Designing a minibinder against a DUF4411 family protein

How does a small helical protein hold on to a surface that is both oily and acidic? On the target, a DUF4411 family protein from Propionibacteriales, a hydrophobic patch lies among carboxylates, next to a loop with exposed backbone. A binder has to cover the patch without leaving the polar groups around it short of partners.

The target sequence: MSDPSELEDPPQLVCVLDTSTLINIKTMVKVDDQWEVLTAMTELVKQGRLVFPTQVHKEMKNAQHPDAPGAWCGGAKRHVAVTQPTDETMAEIFKVESVRQLVDANSDVDHEEADPYVAAMAWELSQQSDPPLDVVVATSDSVDRLPRKSALTTACNDLGIRFWDSETFIAWVWDFIESAAETAPDEPSEGD

The starting binder: MSRAERRAELLAEIAANERLIARTIREIQTGVSEGTLSKPEQVKLYFKVIKLENRITLAESQL

The structures and outcomes here are a model's predictions, and none comes from an experiment. Every substitution is in the binder, which has 63 residues, so any higher number belongs to the target. Each mutant is built from the best design so far and compared with it.

1. Should we prioritize K48R/K51M/R55L when choosing binders to make? No, predicted binding falls sharply. In the starting design, helix 2 holds the target's loop: K48 touches V109, K51 pairs with E113 and hydrogen-bonds to the loop, and R55 bonds to the backbone of A105 and S107. Methionine and leucine side chains cannot make such bonds, a plausible cause, but the mutant has no reliable pose to inspect.

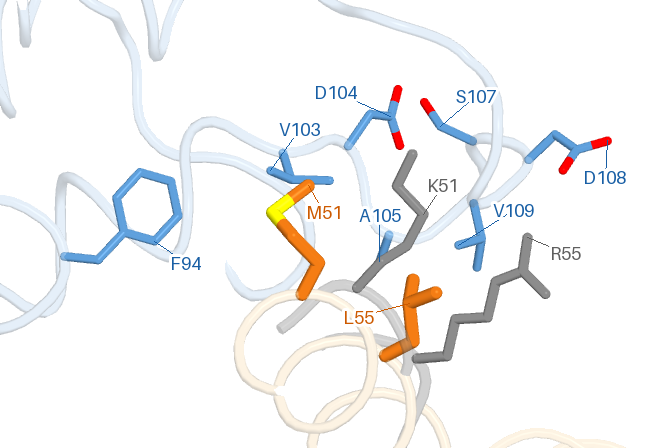
K51M and R55L near target V103, A105, S107 and V109, with old side chains gray, new ones orange and target residues blue. Dashes in these pictures mark polar contacts in a single prediction; the text goes by what most predictions agree on, which may be fewer bonds.

2. Suppose K39Y/K44Y/I50L were present: would this be a poorer binder? Yes, a far poorer one, the model predicts. K39 forms a salt bridge with target E88, K44 lies against E112, and I50 rests on F94, R100 and V103. The tyrosines remove positive charge beside acidic residues, while leucine reshapes a hydrophobic contact. The model cannot place this mutant with confidence, and the three effects cannot be separated.

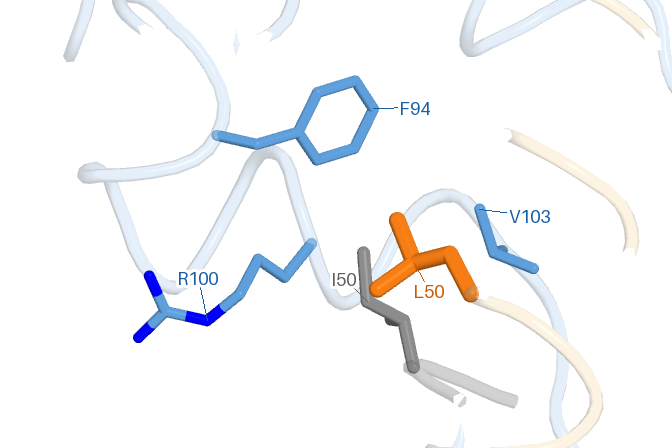
I50L beside target F94, R100 and V103.

3. What does L37M do to binding? It leaves predicted binding about the same. Position 37 lies in the binder's connecting loop, where neither side chain keeps contact with the target. F47 picks up a contact with target E113, to no evident benefit, and we keep the starting design.

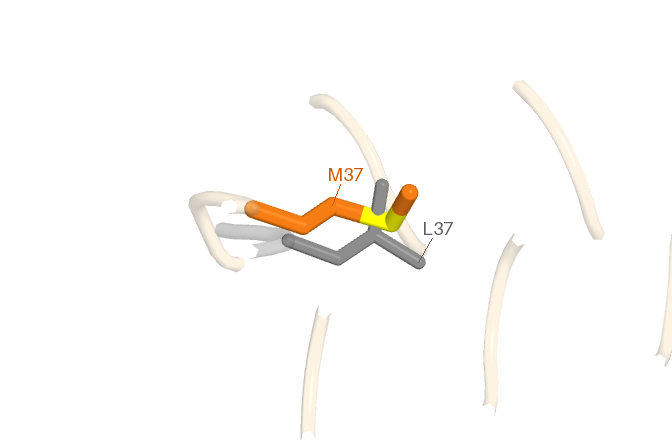
L37M, with no target residue near enough to draw.

4. Would you expect F47I to improve, impair or maintain binding? It likely improves it. Isoleucine keeps the ring's contacts with target M90, F94, V103 and Y117 and gives up E112 and P116. Nearby, K39 and K48 gain salt bridges to D87 and D110, and V43 reaches Y117. Perhaps a compact, branched side chain lets helix 2 settle more comfortably on the patch. F47I is carried forward.

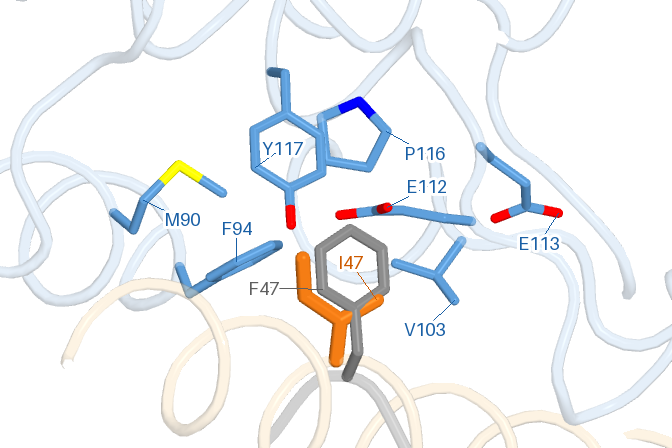
F47I among target M90, F94, V103, E112, P116 and Y117.

5. Is this binder improved by L58N? It appears not; predicted binding worsens. Near the end of helix 2, leucine rests against target P147, which asparagine hardly reaches. A proline ring offers a nonpolar surface, so a polar amide is probably a poor partner for it. L58 stays.

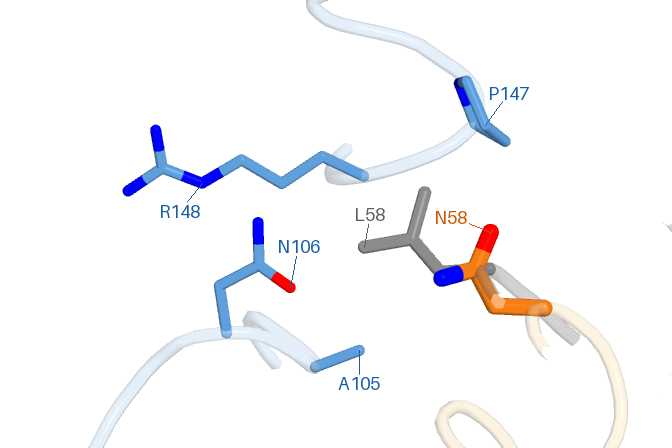
L58N near target A105, N106, P147 and R148.

6. Does E27Q/P40R/T57K deserve priority? Yes, predicted binding rises. None of the old residues holds a steady target contact at this stage, and neither does Q27 in helix 1. K57, however, forms a salt bridge with target E97, and the backbone of R40 hydrogen-bonds to D87, plausibly through the amide hydrogen that proline lacks. K39 loses its bridge to D87, and V43 leaves Y117. The credit cannot be divided, and all three substitutions are kept.

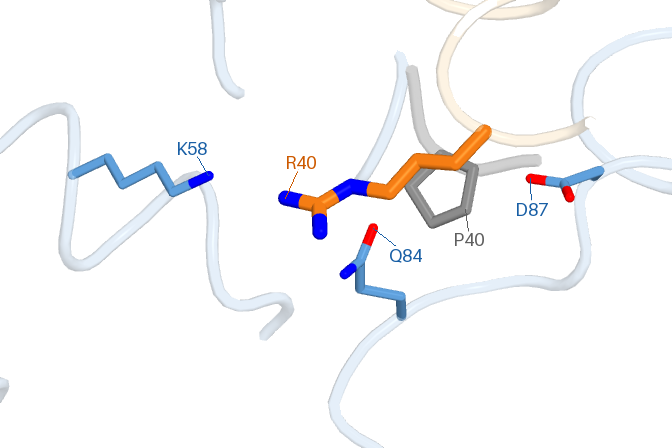
P40R near the target's K58, Q84 and D87.

7. With R40E/K48H/N54D in place, would the binder be poorer? Yes, far poorer by prediction. R40 sits by target D87, K48 touches V109, and N54 hydrogen-bonds to the backbone of R100 and V103. Aspartate cannot donate hydrogen bonds as asparagine does, and the mutant turns more negative against an acidic surface. Either could matter, but no dependable pose emerges to tell us.

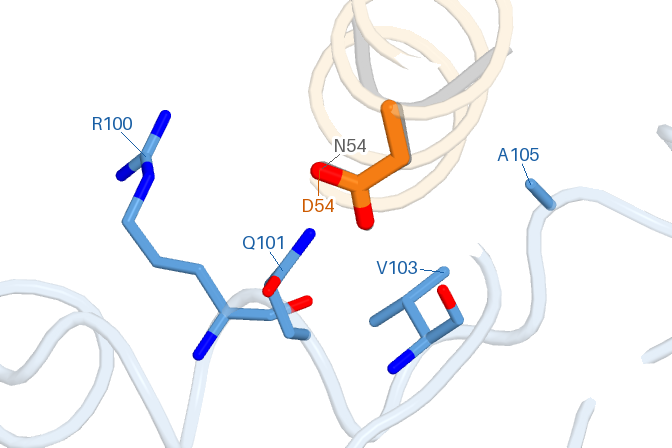
N54D near target R100, Q101, V103 and A105, with the mutant laid onto the earlier design's pose.

8. How does I47L/E53A/L58S affect binding? It severely impairs predicted binding. I47 sits on target F94, V103 and Y117, E53 pairs with R100, and L58 covers A105 and P147. Serine may repeat the problem of a small polar residue at 58, while the central packing changes shape and a charge pair disappears. The model finds no convincing arrangement, so the blame stays unassigned.

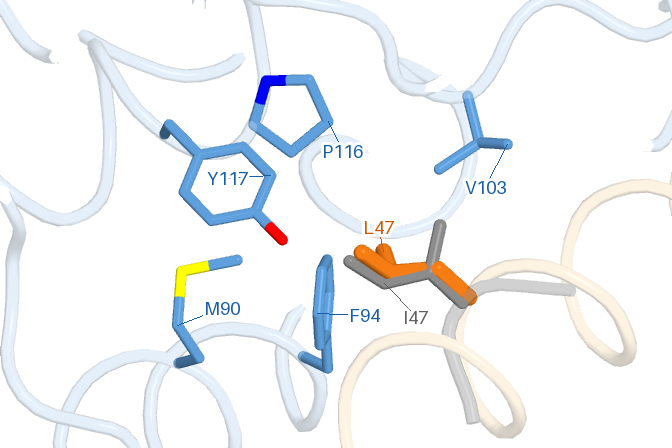
I47L among target M90, F94, V103, P116 and Y117.

9. Will Y46L/K48R/I50T improve, impair or maintain binding? It likely maintains it. L46 stays on target F94 but lacks tyrosine's hydrogen bond to R100, and E53 loses its bridge to R100 as well. R48 keeps V109 and adds a salt bridge to D110, while T50 touches the same residues as isoleucine. Gains and losses may be cancelling, and the best design so far stands.

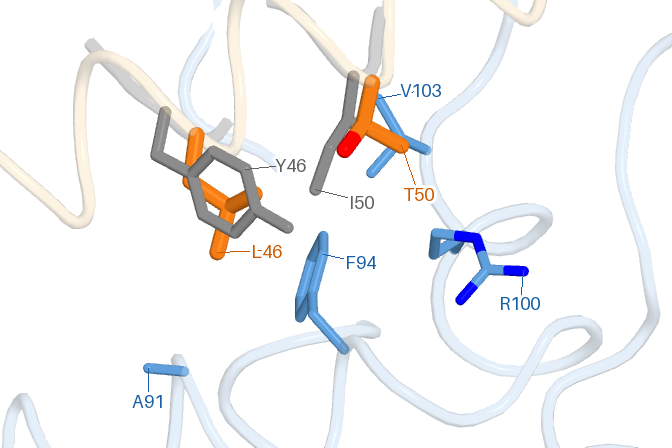
I50T and Y46L beside target A91, F94, R100 and V103.

10. Is Y46L/L52R an improvement? It appears so in the model. Leucine again keeps target F94 and gives up the bond to R100. R52 only grazes V109, where leucine was packed, but S61 now reaches P147, and binder K44 no longer sits near the like charge of the target's K58. Extra positive charge may suit the acidic loop, though R52 makes no salt bridge. We carry both forward without knowing which helps.

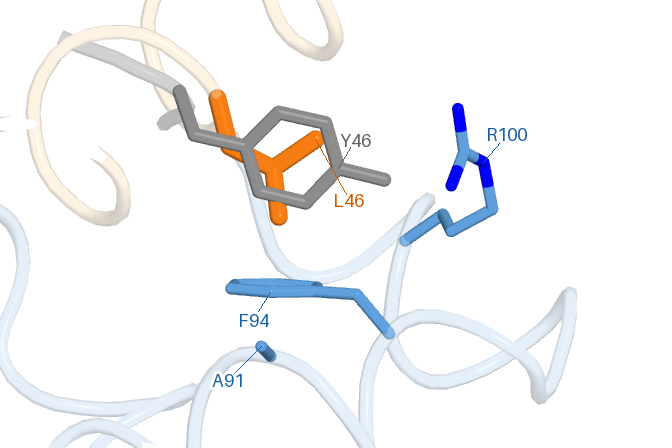
Y46L beside target A91, F94 and R100.

11. Should K39R/V43E move up the queue? No, predicted binding falls. R39 preserves the salt bridge to target E88. E43 stays on M90 and hydrogen-bonds to Y117, but leaves D87, which valine touched. R40 also loses its backbone bond to D87, L46 leaves F94, and S61 leaves P147. A carboxylate between an acidic residue and the hydrophobic patch may be unsettling the helix, although it is not tested alone.

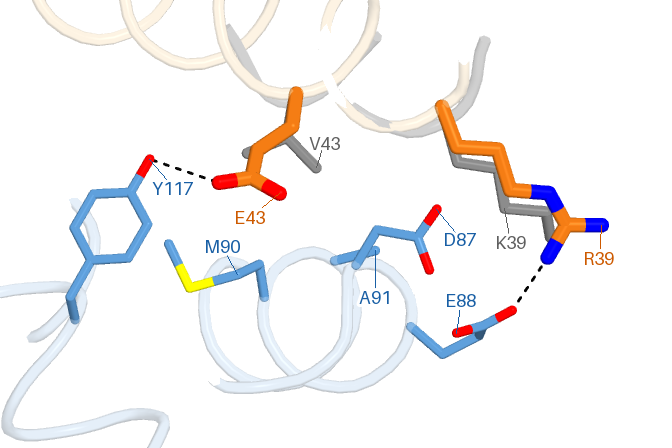
V43E and K39R near target D87, E88, M90 and Y117.

12. Suppose we introduce R40N/L46I/I50L: is the binder poorer? Yes, it is predicted to be. N40 keeps the backbone bond to target D87 but trades the salt bridge that arginine now makes there for a neutral hydrogen bond. I46 scarcely meets F94, while L50 keeps isoleucine's partners. The lost charge pair and looser packing are both reasonable suspects.

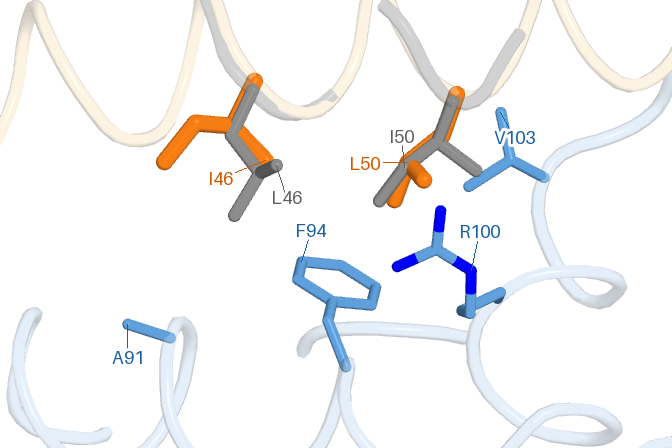
I50L and L46I beside target A91, F94, R100 and V103.

13. What does R26E/K39Q do to binding? It leaves predicted binding essentially unchanged. Position 26 in helix 1 has no lasting target contact with either charge. Q39 still touches target D87 but loses the salt bridge to E88, suggesting that this pair at the rim contributes little. Neither substitution is kept.

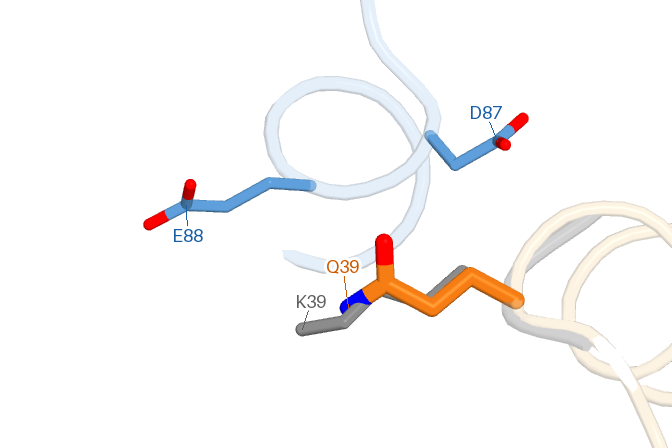
K39Q beside target D87 and E88.

14. What is your estimate for E18M/E34P/T36G: improved, impaired or maintained? Binding likely improves. None of the original residues steadily touches the target, nor do P34 and G36 in the binder's loop. M18 lies against target R100, and I25 joins in on A91, F94 and K95, so helix 1 now shares the interface. That comes despite K51 losing V109 and H111, and E53 losing R100. Methionine may anchor the helix, or proline and glycine may reshape the turn; all three go forward.

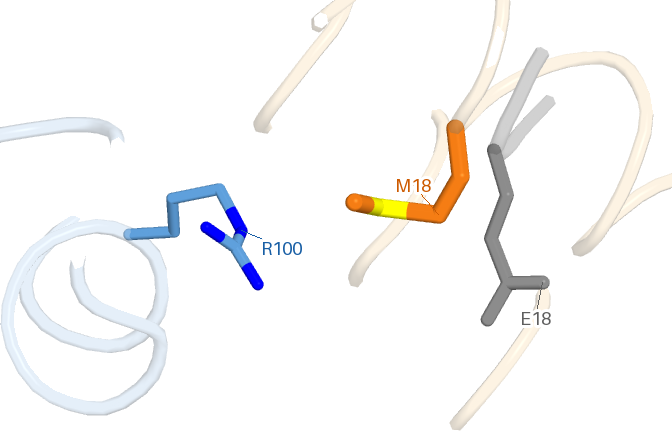
E18M beside target R100, with the old binder laid onto the new pose.

15. Is the binder improved by M18Q/K51M/L58I? It appears not; predicted binding becomes much worse. Q18 loses target R100, and I25 comes away from A91, F94 and K95. M51 touches V103, A105 and V109 but cannot keep lysine's salt bridge to E113. I58 retains P147 and adds R148. The new contacts apparently do not make up for the lost charge pair and helix 1 packing, though no single substitution can be blamed.

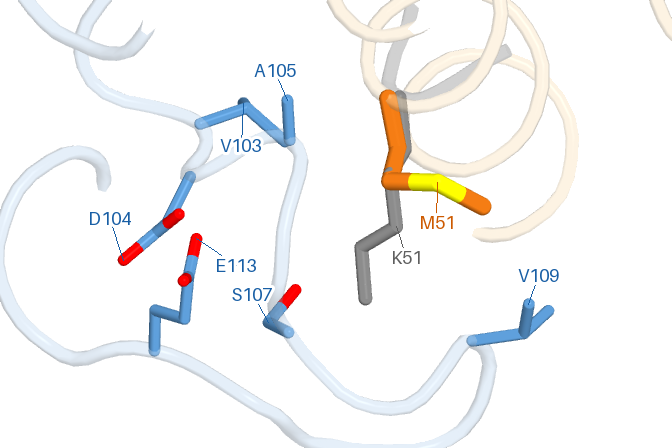
K51M near target V103, A105, V109 and E113.

16. Would you prioritize I50T by itself? No, predicted binding drops steeply. Threonine still touches target F94, R100 and V103, but M18 loses R100 and I25 loses A91 and F94, even as K51 and R52 regain contacts with the target's loop. The smaller, more polar side chain may support helix 1 less well. That would fit mutant 9, where I50T is tolerated alongside other substitutions before these helix 1 contacts exist.

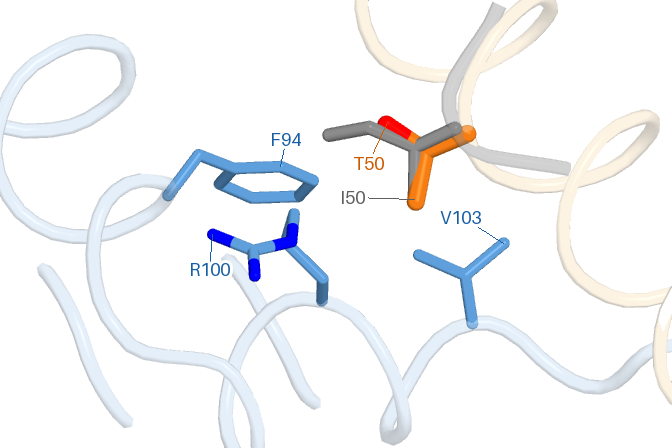
I50T beside target F94, R100 and V103.

The best design overall is mutant 14, which combines F47I, E27Q/P40R/T57K, Y46L/L52R and E18M/E34P/T36G. It is predicted to bind far better than the start, with a confidently modelled interface.

Its sequence: MSRAERRAELLAEIAANMRLIARTIRQIQTGVSPGGLSKREQVKLLIKVIKRENRIKLAESQL

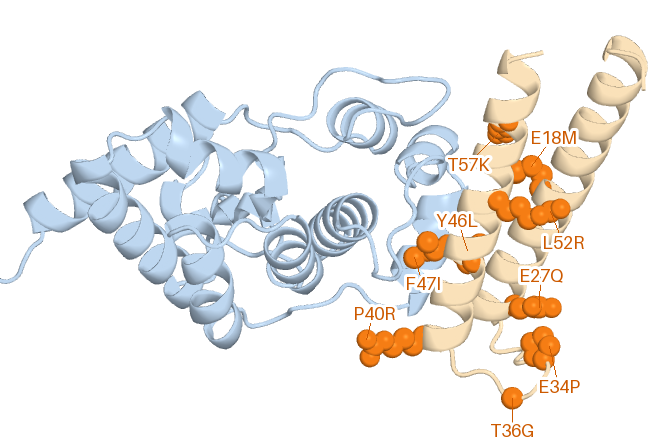
The whole final complex, with the target pale blue, the binder pale orange and side chains that differ from the start as orange spheres.

So what does this target want? The predictions favor aliphatic side chains over its M90, F94, V103 and Y117 patch, supplied by binder V43, L46, I47 and I50. The clearest evidence is for isoleucine over phenylalanine at 47 and over threonine at 50, and for leucine over asparagine at 58, against target P147. They also favor designs in which helix 1 takes part, with M18 on target R100, I25 on A91, F94 and K95, and Q29 hydrogen-bonding to E92 and K95.

Around that core, the favored designs put positive charge near the target's acids, with R40 by D87, K51 by E113 and K57 by E97, while N54 and R55 hydrogen-bond to the target's backbone. These preferences rest on grouped substitutions and are less certain, and the charge on K39 seems dispensable. The predictions argue against small polar residues at 50 and 58 and, more tentatively, against acids at 40, 43 and 54 or hydrophobic replacements for K51 and R55.